# Minibinder replacements against a Flavobacteriales GOLD domain-containing protein

The target is a GOLD domain-containing protein from Flavobacteriales.

Target sequence: MKKILFLLSLFLILNSCSVDEGEKYHLDFLPIEEVDVPDSFQRGETYNIKVKYKRPTTCHVYNGIYYDRDLNIRTFAVQTVVYERNDCQNIVAPTLTEAAFNFQVQNSGSYTFKFWQGKDDNGEDVFYEVEIPVTD

Starting binder: NLLENFEKLQKFLKEIAKEFLEKMKEKGVTDLEEAIELFEEFEEEIEEKNEDFKKIKDKVKPMTDEGVFIDYEEAEEIFENFLRRLLEELQ

This is the structural model for those sequences.
């Protein structure tokens, strides 16, 4: 058991953070426009999961995948840093940008993957949900 | 709200990183190996004192086993680079 694995995971969350109070920015999510997941998982296998999103301005910088685990539910969102500069420009008709992460299948049964797709008119989070069964 | 929860977590972890930087200054840490050893000691101390830190640790630990944060070798490099950035700030 490596306690250092937790420390490494904690730093993945901090990777975009500086203890220095230098350039002003805020964090945001970008809606996931497309997902590429398999129809089923085989237990013990590792899968490269791909999502696509749009970069809305020149001040949005990809910051990894938000990941949360609750029972068999896995929730994903695209993280971005948004720099608060005077020279940010809108990207007109942005093409889709790909992000990927690895997922090692450890459970049997099934997973419910939730991909964050923005907010509705009431400000509530919207998700694309897919159930992925697991085989042995 | 998913983003609001994430922002609170980021703010909390940034404060923890600042506290660790201060401990590195107090101990006069000069290299990566000393920083790693100090961080392991610091982590044990703050886990005992801070219930929110313990809750985060207990939640994150099984998530690393699923590999979303990349494989162990890459995660280890990212953590070492974080410590190197802190060591540079001591300069």

All structures and binding outcomes here are computed predictions, not measurements.

## P62S/T64I/I78M

In the starting binder, P62 rests against target R69, T64 against target S9, and I78 against target L12. Predicted binding is improved, and this candidate becomes the working design. S62 keeps the R69 contact and hydrogen-bonds to target Y67, which proline's side chain cannot do. I64 meets target F6, while M78 has no lasting partner. The new hydroxyl plausibly helps, though its share is not isolated.

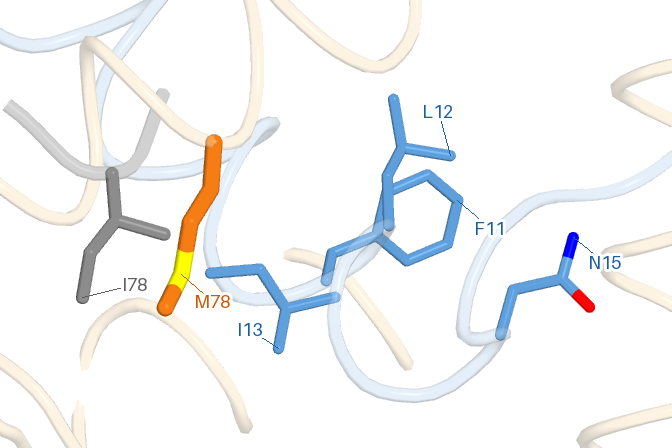
Binder I78M near target F11, L12, I13 and N15, with the old side chain gray, the new one orange and target residues blue. Each close-up shows one of several predicted models, with close polar atoms joined by dashes; a bond that most other predictions lack is treated as absent in the text.

## E40D/S62R/E66N/F82W

Binder E40 grazes target M1 and I4, F82 grazes target L12, and S62 touches target Y67 and R69. Binder E66 hydrogen-bonds to target Y67, forms a salt bridge with R74, lies against F103 and pairs backbones with Q104. The replacements are predicted to be severely damaging, with no reliable placement of the binder. Removing an acid and adding arginine near the target's arginines may be responsible.

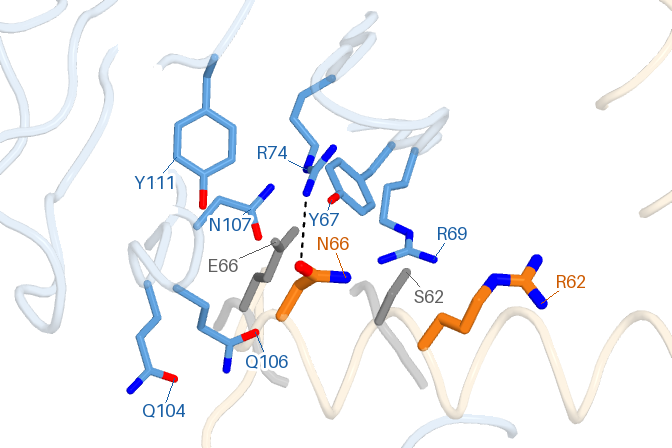
Binder E66N and S62R with target Y67, R69, R74 and Q104.

## N1Q/K14L/E66M/E76Q

Binder N1 brushes target K119, G123 and D125, K14 and E76 lack stable partners, and E66 holds target Y67 and R74. Predicted affinity is far lower, and the binding arrangement is uncertain. Methionine cannot form a salt bridge, making E66M the likeliest cause.

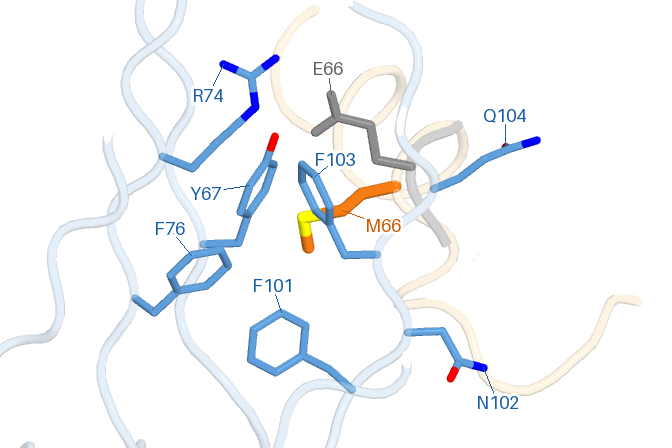
Binder E66M with target Y67, R74, F103 and Q104.

## Q10R/I56T/E89K

Binder Q10 lies against target L14 and L27, while I56 and E89 make no consistent contact. Predicted binding is essentially unchanged, so the working design stays. R10 hydrogen-bonds to target N15, T56 meets target F11, and K89 meets target V19. The binder also shifts and its F6 leaves target L27, perhaps offsetting these gains.

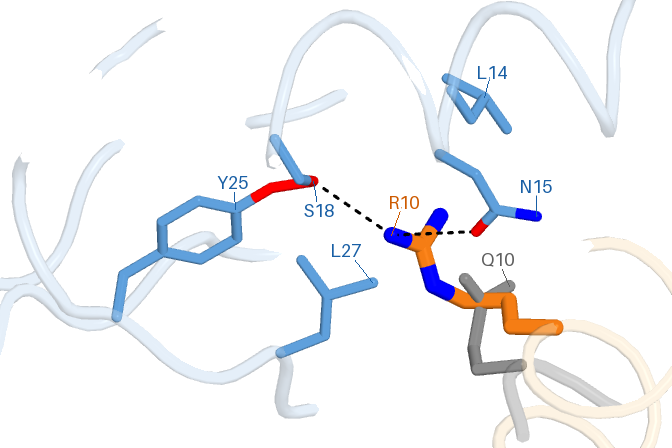
Binder Q10R with target L14, N15 and L27.

## N1D/N5R/K59N

Binder N1 sits at the edge of target K119, G123 and D125, N5 is unpartnered, and K59 forms a salt bridge with target D68. The modelled interaction gets stronger, and all three replacements carry forward. R5 takes over the bridge to D68, while N59 hydrogen-bonds to the backbone of target Y67 and R69. Keeping the charge pair while adding backbone bonds likely outweighs placing D1 near the similarly charged target D125.

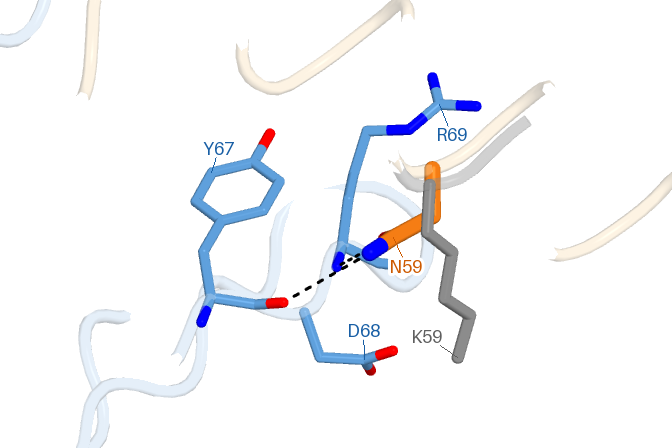
Binder K59N with target Y67, D68 and R69.

## V60W/D65Y/M78I

Binder V60 touches target F6 and L10, D65 makes a backbone hydrogen bond to target Q106, and M78 now touches target L12. This candidate is predicted to be tolerated but is not kept. W60 hydrogen-bonds to the backbone of target F6 and touches L7, Y65 adds contact with Q106, and I78 disengages. The added bulk seems to fit without net benefit.

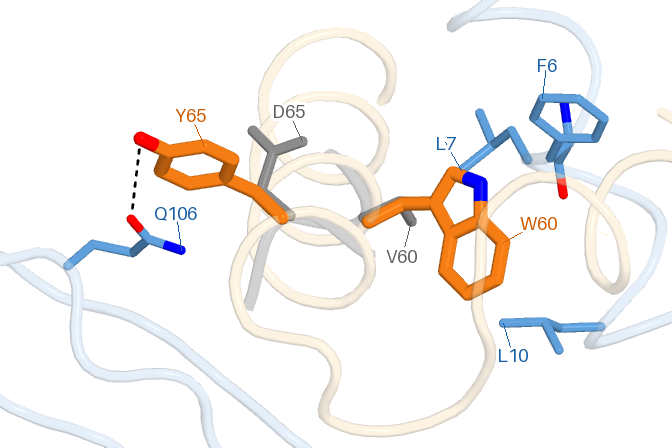
Binder V60W and D65Y with target F6, L7, L10 and Q106.

## N59Q/D65L/E66D/E76F

Binder N59 bonds to the target backbone at Y67 and R69, D65 to target Q106, and E66 to target Y67, R74 and Q104. Binder E76 touches target L5. The set is computed to be strongly unfavorable. D66 keeps glutamate's partners and adds a bridge to R69, and L65 keeps its backbone bond. However, Q59 trades its backbone bonds for one to target D68, F76 only skims target L8, and binder S62 and V68 lose target Y67 and F101, respectively. Side-chain length at 59 and 66 may matter as much as chemistry.

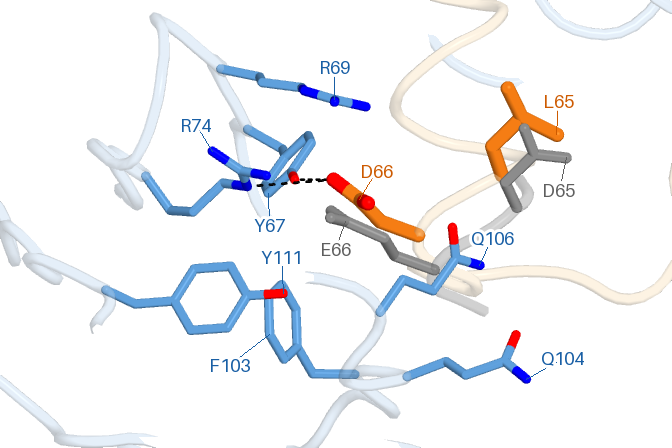
Binder E66D and D65L with target Y67, R69, R74 and Q106.

## R5P/F82I

Binder R5 pairs with target D68, and F82 rests on target F11. Predicted affinity is lower. P5 loses the salt bridge, I82 only brushes target S9 and I13, and the binder shifts. Proline may also distort the first helix, whose L2 and L13 lose contacts.

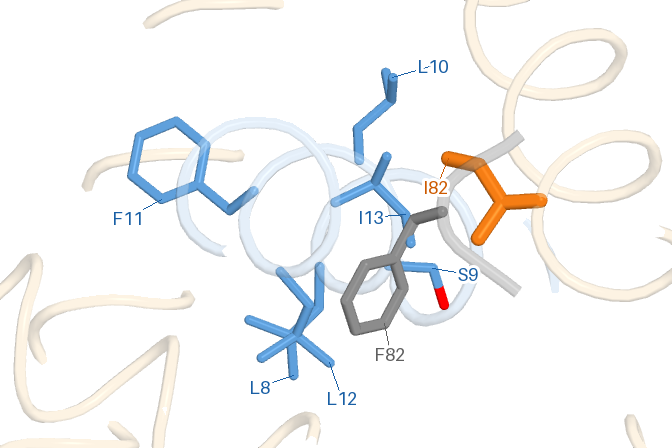
Binder F82I with target S9, F11 and I13.

## I56V/K57Q/F79Y/R85I

Binder I56 touches target L10, F79 target I4 and L8, and R85 target V19, while K57 is free. Predicted binding stays about level, and the working design is retained. Y79 lies against target L5 and L8, V56 and Q57 make only glancing contacts, and I85 detaches. This face of the target helix appears undemanding.

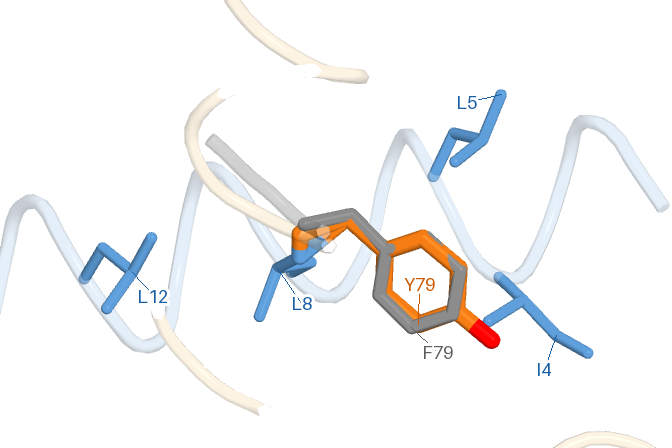
Binder F79Y with target I4, L5 and L8.

## L3N/N59V/E66K

Binder L3 covers target D28 and F29, N59 bonds to the target backbone, and E66 pairs with target R74. Predicted binding is sharply reduced, and no dependable complex emerges. Asparagine is less hydrophobic than leucine, valine's side chain cannot hydrogen-bond, and lysine should repel R74. Any of these could contribute.

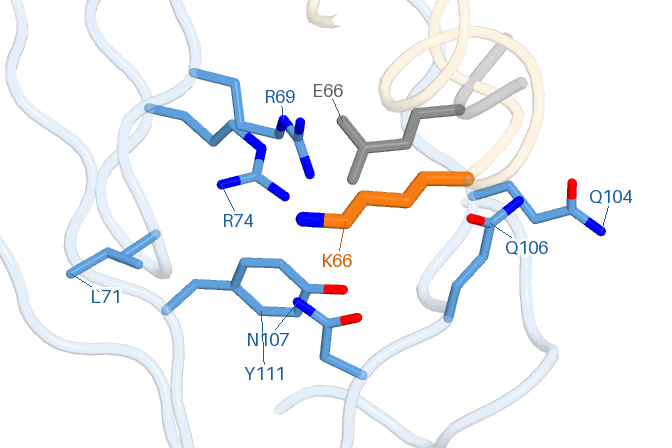
Binder E66K, laid onto the earlier design's pose, with target R69, R74 and Q104.

## I36L/V60M/E66Y/F82Y

Binder I36 grazes target I4, V60 touches target F6 and L10, F82 touches target F11, and E66 links target Y67 and R74. The modelled interaction gets much weaker. Y66 keeps the backbone pairing with target Q104 and bonds to N107, but loses Y67 and R74. M60 meets target L10 and F11, while L36 and Y82 are unpartnered. Backbone pairing probably cannot make up for the missing glutamate.

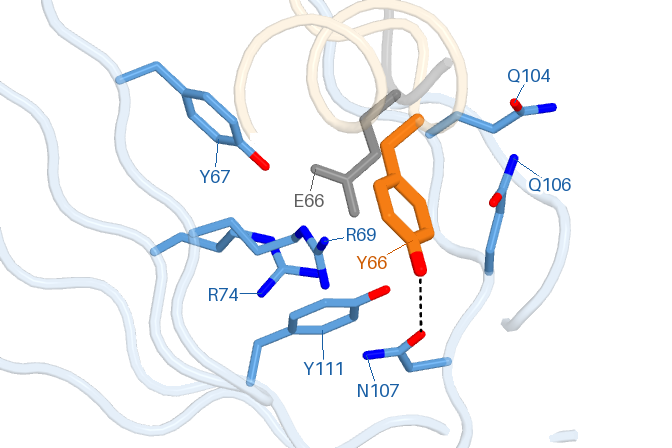
Binder E66Y with target Y67, R74, Q104 and N107.

## I46L/D65N

Binder I46 has no regular target partner, and D65 bonds through its backbone to target Q106. The pair is predicted to be advantageous and joins the working design. L46 remains unpartnered, N65 keeps the same bond, and binder S62 loses a hydrogen bond to target R69. These contacts do not explain the gain.

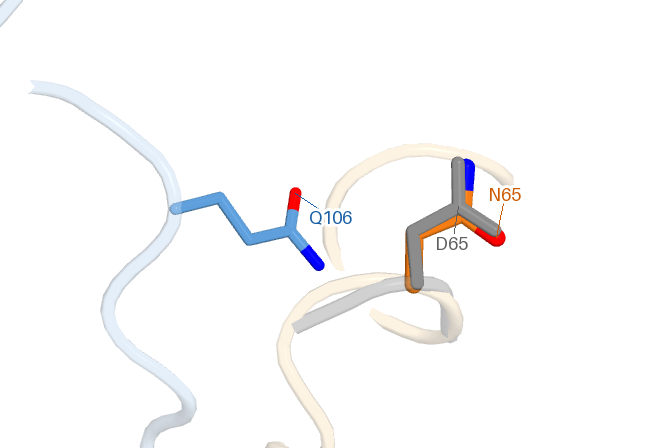
Binder D65N with target Q106.

## L3I/F6H/E89D

Binder L3 touches target D28 and F29, F6 nests among target L27, F29, Y66 and Q79, and E89 lies near the acidic target D20. Predicted binding is reduced. I3 keeps only F29, H6 keeps only F29 and Y66, and D89 skims target V19. Polar histidine and branched isoleucine probably cover this largely hydrophobic patch less well.

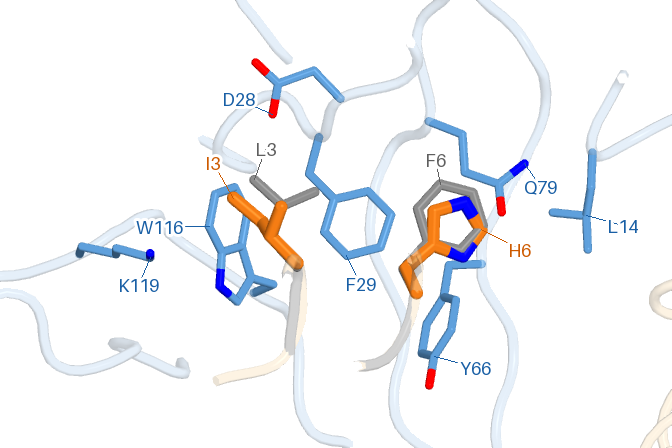
Binder F6H and L3I with target D28, F29, Y66 and Q79.

## E7Q/K14M/K61L/F69N

Binder E7 and K61 lack persistent contacts, K14 grazes target N15, and F69 touches target S9. Predicted affinity is higher, so this candidate becomes the working design. Q7 and N69 hydrogen-bond to the backbone of target L27 and I65, respectively, while M14 and L61 stay peripheral. Binder Q10 and R85 gain bonds to target N15 and S16, although binder V68 loses its backbone pairing with target N102. Amides meeting exposed backbone are a plausible source of the gain.

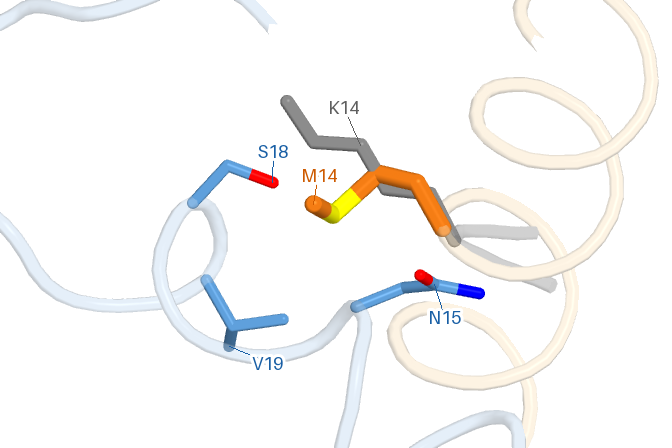
Binder K14M with target N15, S18 and V19.

## L2F/M14K/N65D/N69F

Binder L2 sits among target F29, Y66, W116 and F127, with a backbone bond to D125. Binder M14 brushes target N15, N65 bonds to target Q106, and N69 to target I65. The combination is computed to be unfavorable. F2 additionally reaches target T75 and A77, K14 meets target S16, and D65 keeps its bond, but F69 loses I65. The three reversions may hide any benefit from the larger ring at position 2.

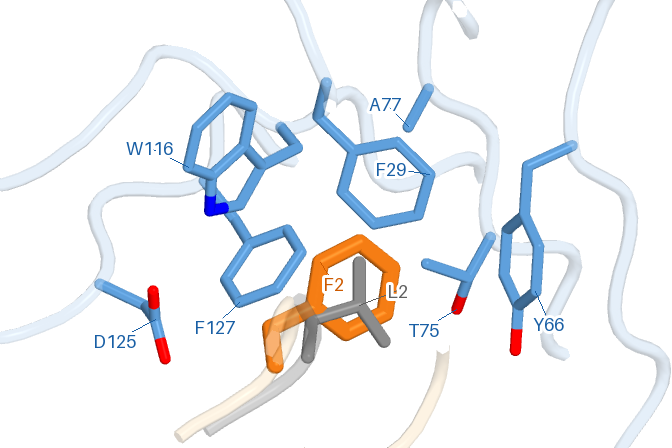
Binder L2F with target F29, Y66, T75, A77, W116 and F127.

## L2R/F39Q

Binder L2 occupies the target's aromatic pocket, while F39 lightly touches target L5. This candidate is predicted to be highly damaging, and its position on the target is unresolved. Burying a charge in that pocket is likely costly, though F39Q could also disturb the binder's fold.

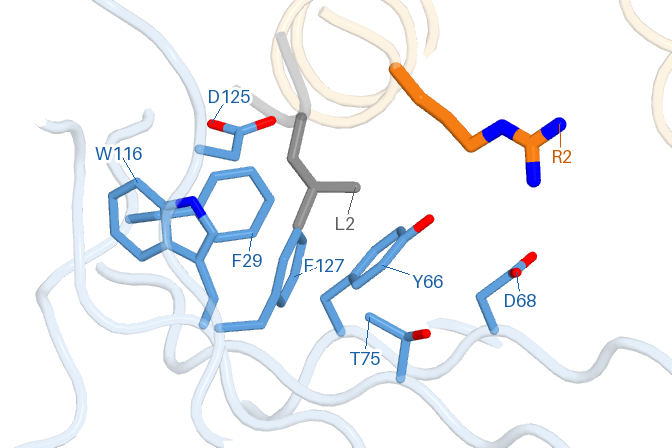
Binder L2R with target F29, Y66, W116 and F127.

## F6M/L9F/L61F

Binder F6 contacts target L27, F29, Y66 and Q79, L9 touches target F11, and L61 grazes target L7. Predicted affinity hardly moves, and the replacements are not kept. M6 retains L27, F29 and Y66, exchanging Q79 for D28. F9 disengages, and F61 meets target I4. Methionine's acceptance, compared with histidine, suggests that position 6 needs hydrophobicity more than a ring.

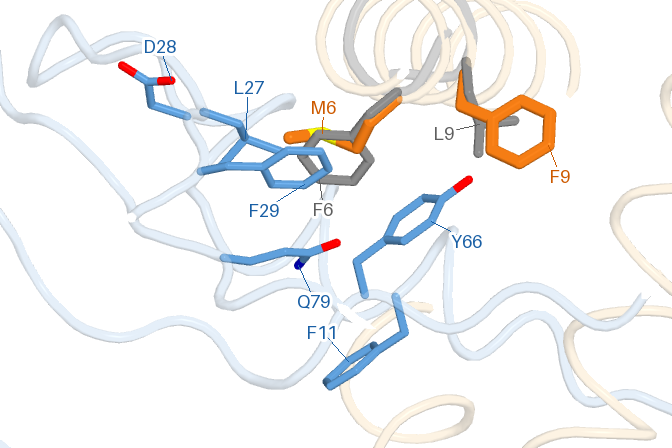
Binder F6M and L9F with target F11, L27, F29 and Y66.

## The resulting design

The best design comes from the E7Q/K14M/K61L/F69N candidate and also carries P62S/T64I/I78M, N1D/N5R/K59N and I46L/D65N. Its interface is confidently modelled, and its predicted affinity is far higher than at the start.

Final binder: DLLERFQKLQKFLMEIAKEFLEKMKEKGVTDLEEAIELFEEFEEELEEKNEDFKKIKDNVLSMINEGVNIDYEEAEEMFENFLRRLLEELQ

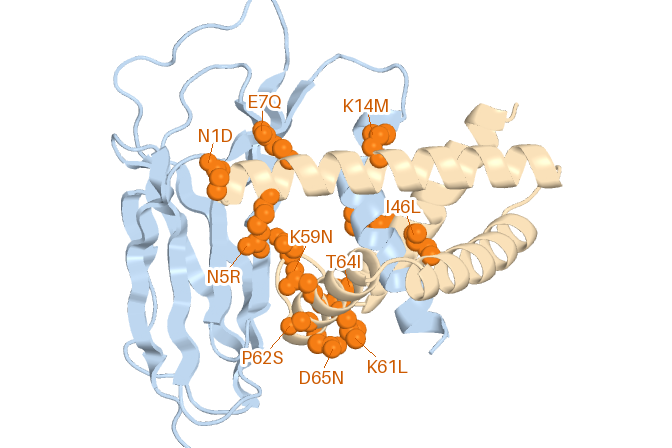
The whole final complex, with the target pale blue, the binder pale orange and side chains that differ from the start as orange spheres.

## What this target wants

The predictions favor hydrophobic side chains at binder positions 2, 3 and 6, covering target L27, F29, Y66, W116 and F127. Leucine suits 2 and 3, and phenylalanine or methionine suits 6.

They also favor a polar network centered on binder E66, which engages target Y67, R74 and Q104. Around it, binder R5 pairs with target D68, S62 bonds to target Y67, and the amides Q7, N59 and N69 reach the target backbone. Contacts with the target's N-terminal helix change partners between models and appear more forgiving.

The predictions argue against charged or polar residues in the hydrophobic patch, proline at binder position 5, and replacing E66. Every candidate lacking that glutamate, even the one with aspartate, has much lower predicted affinity. Because replacements always come in groups, these preferences remain inferences.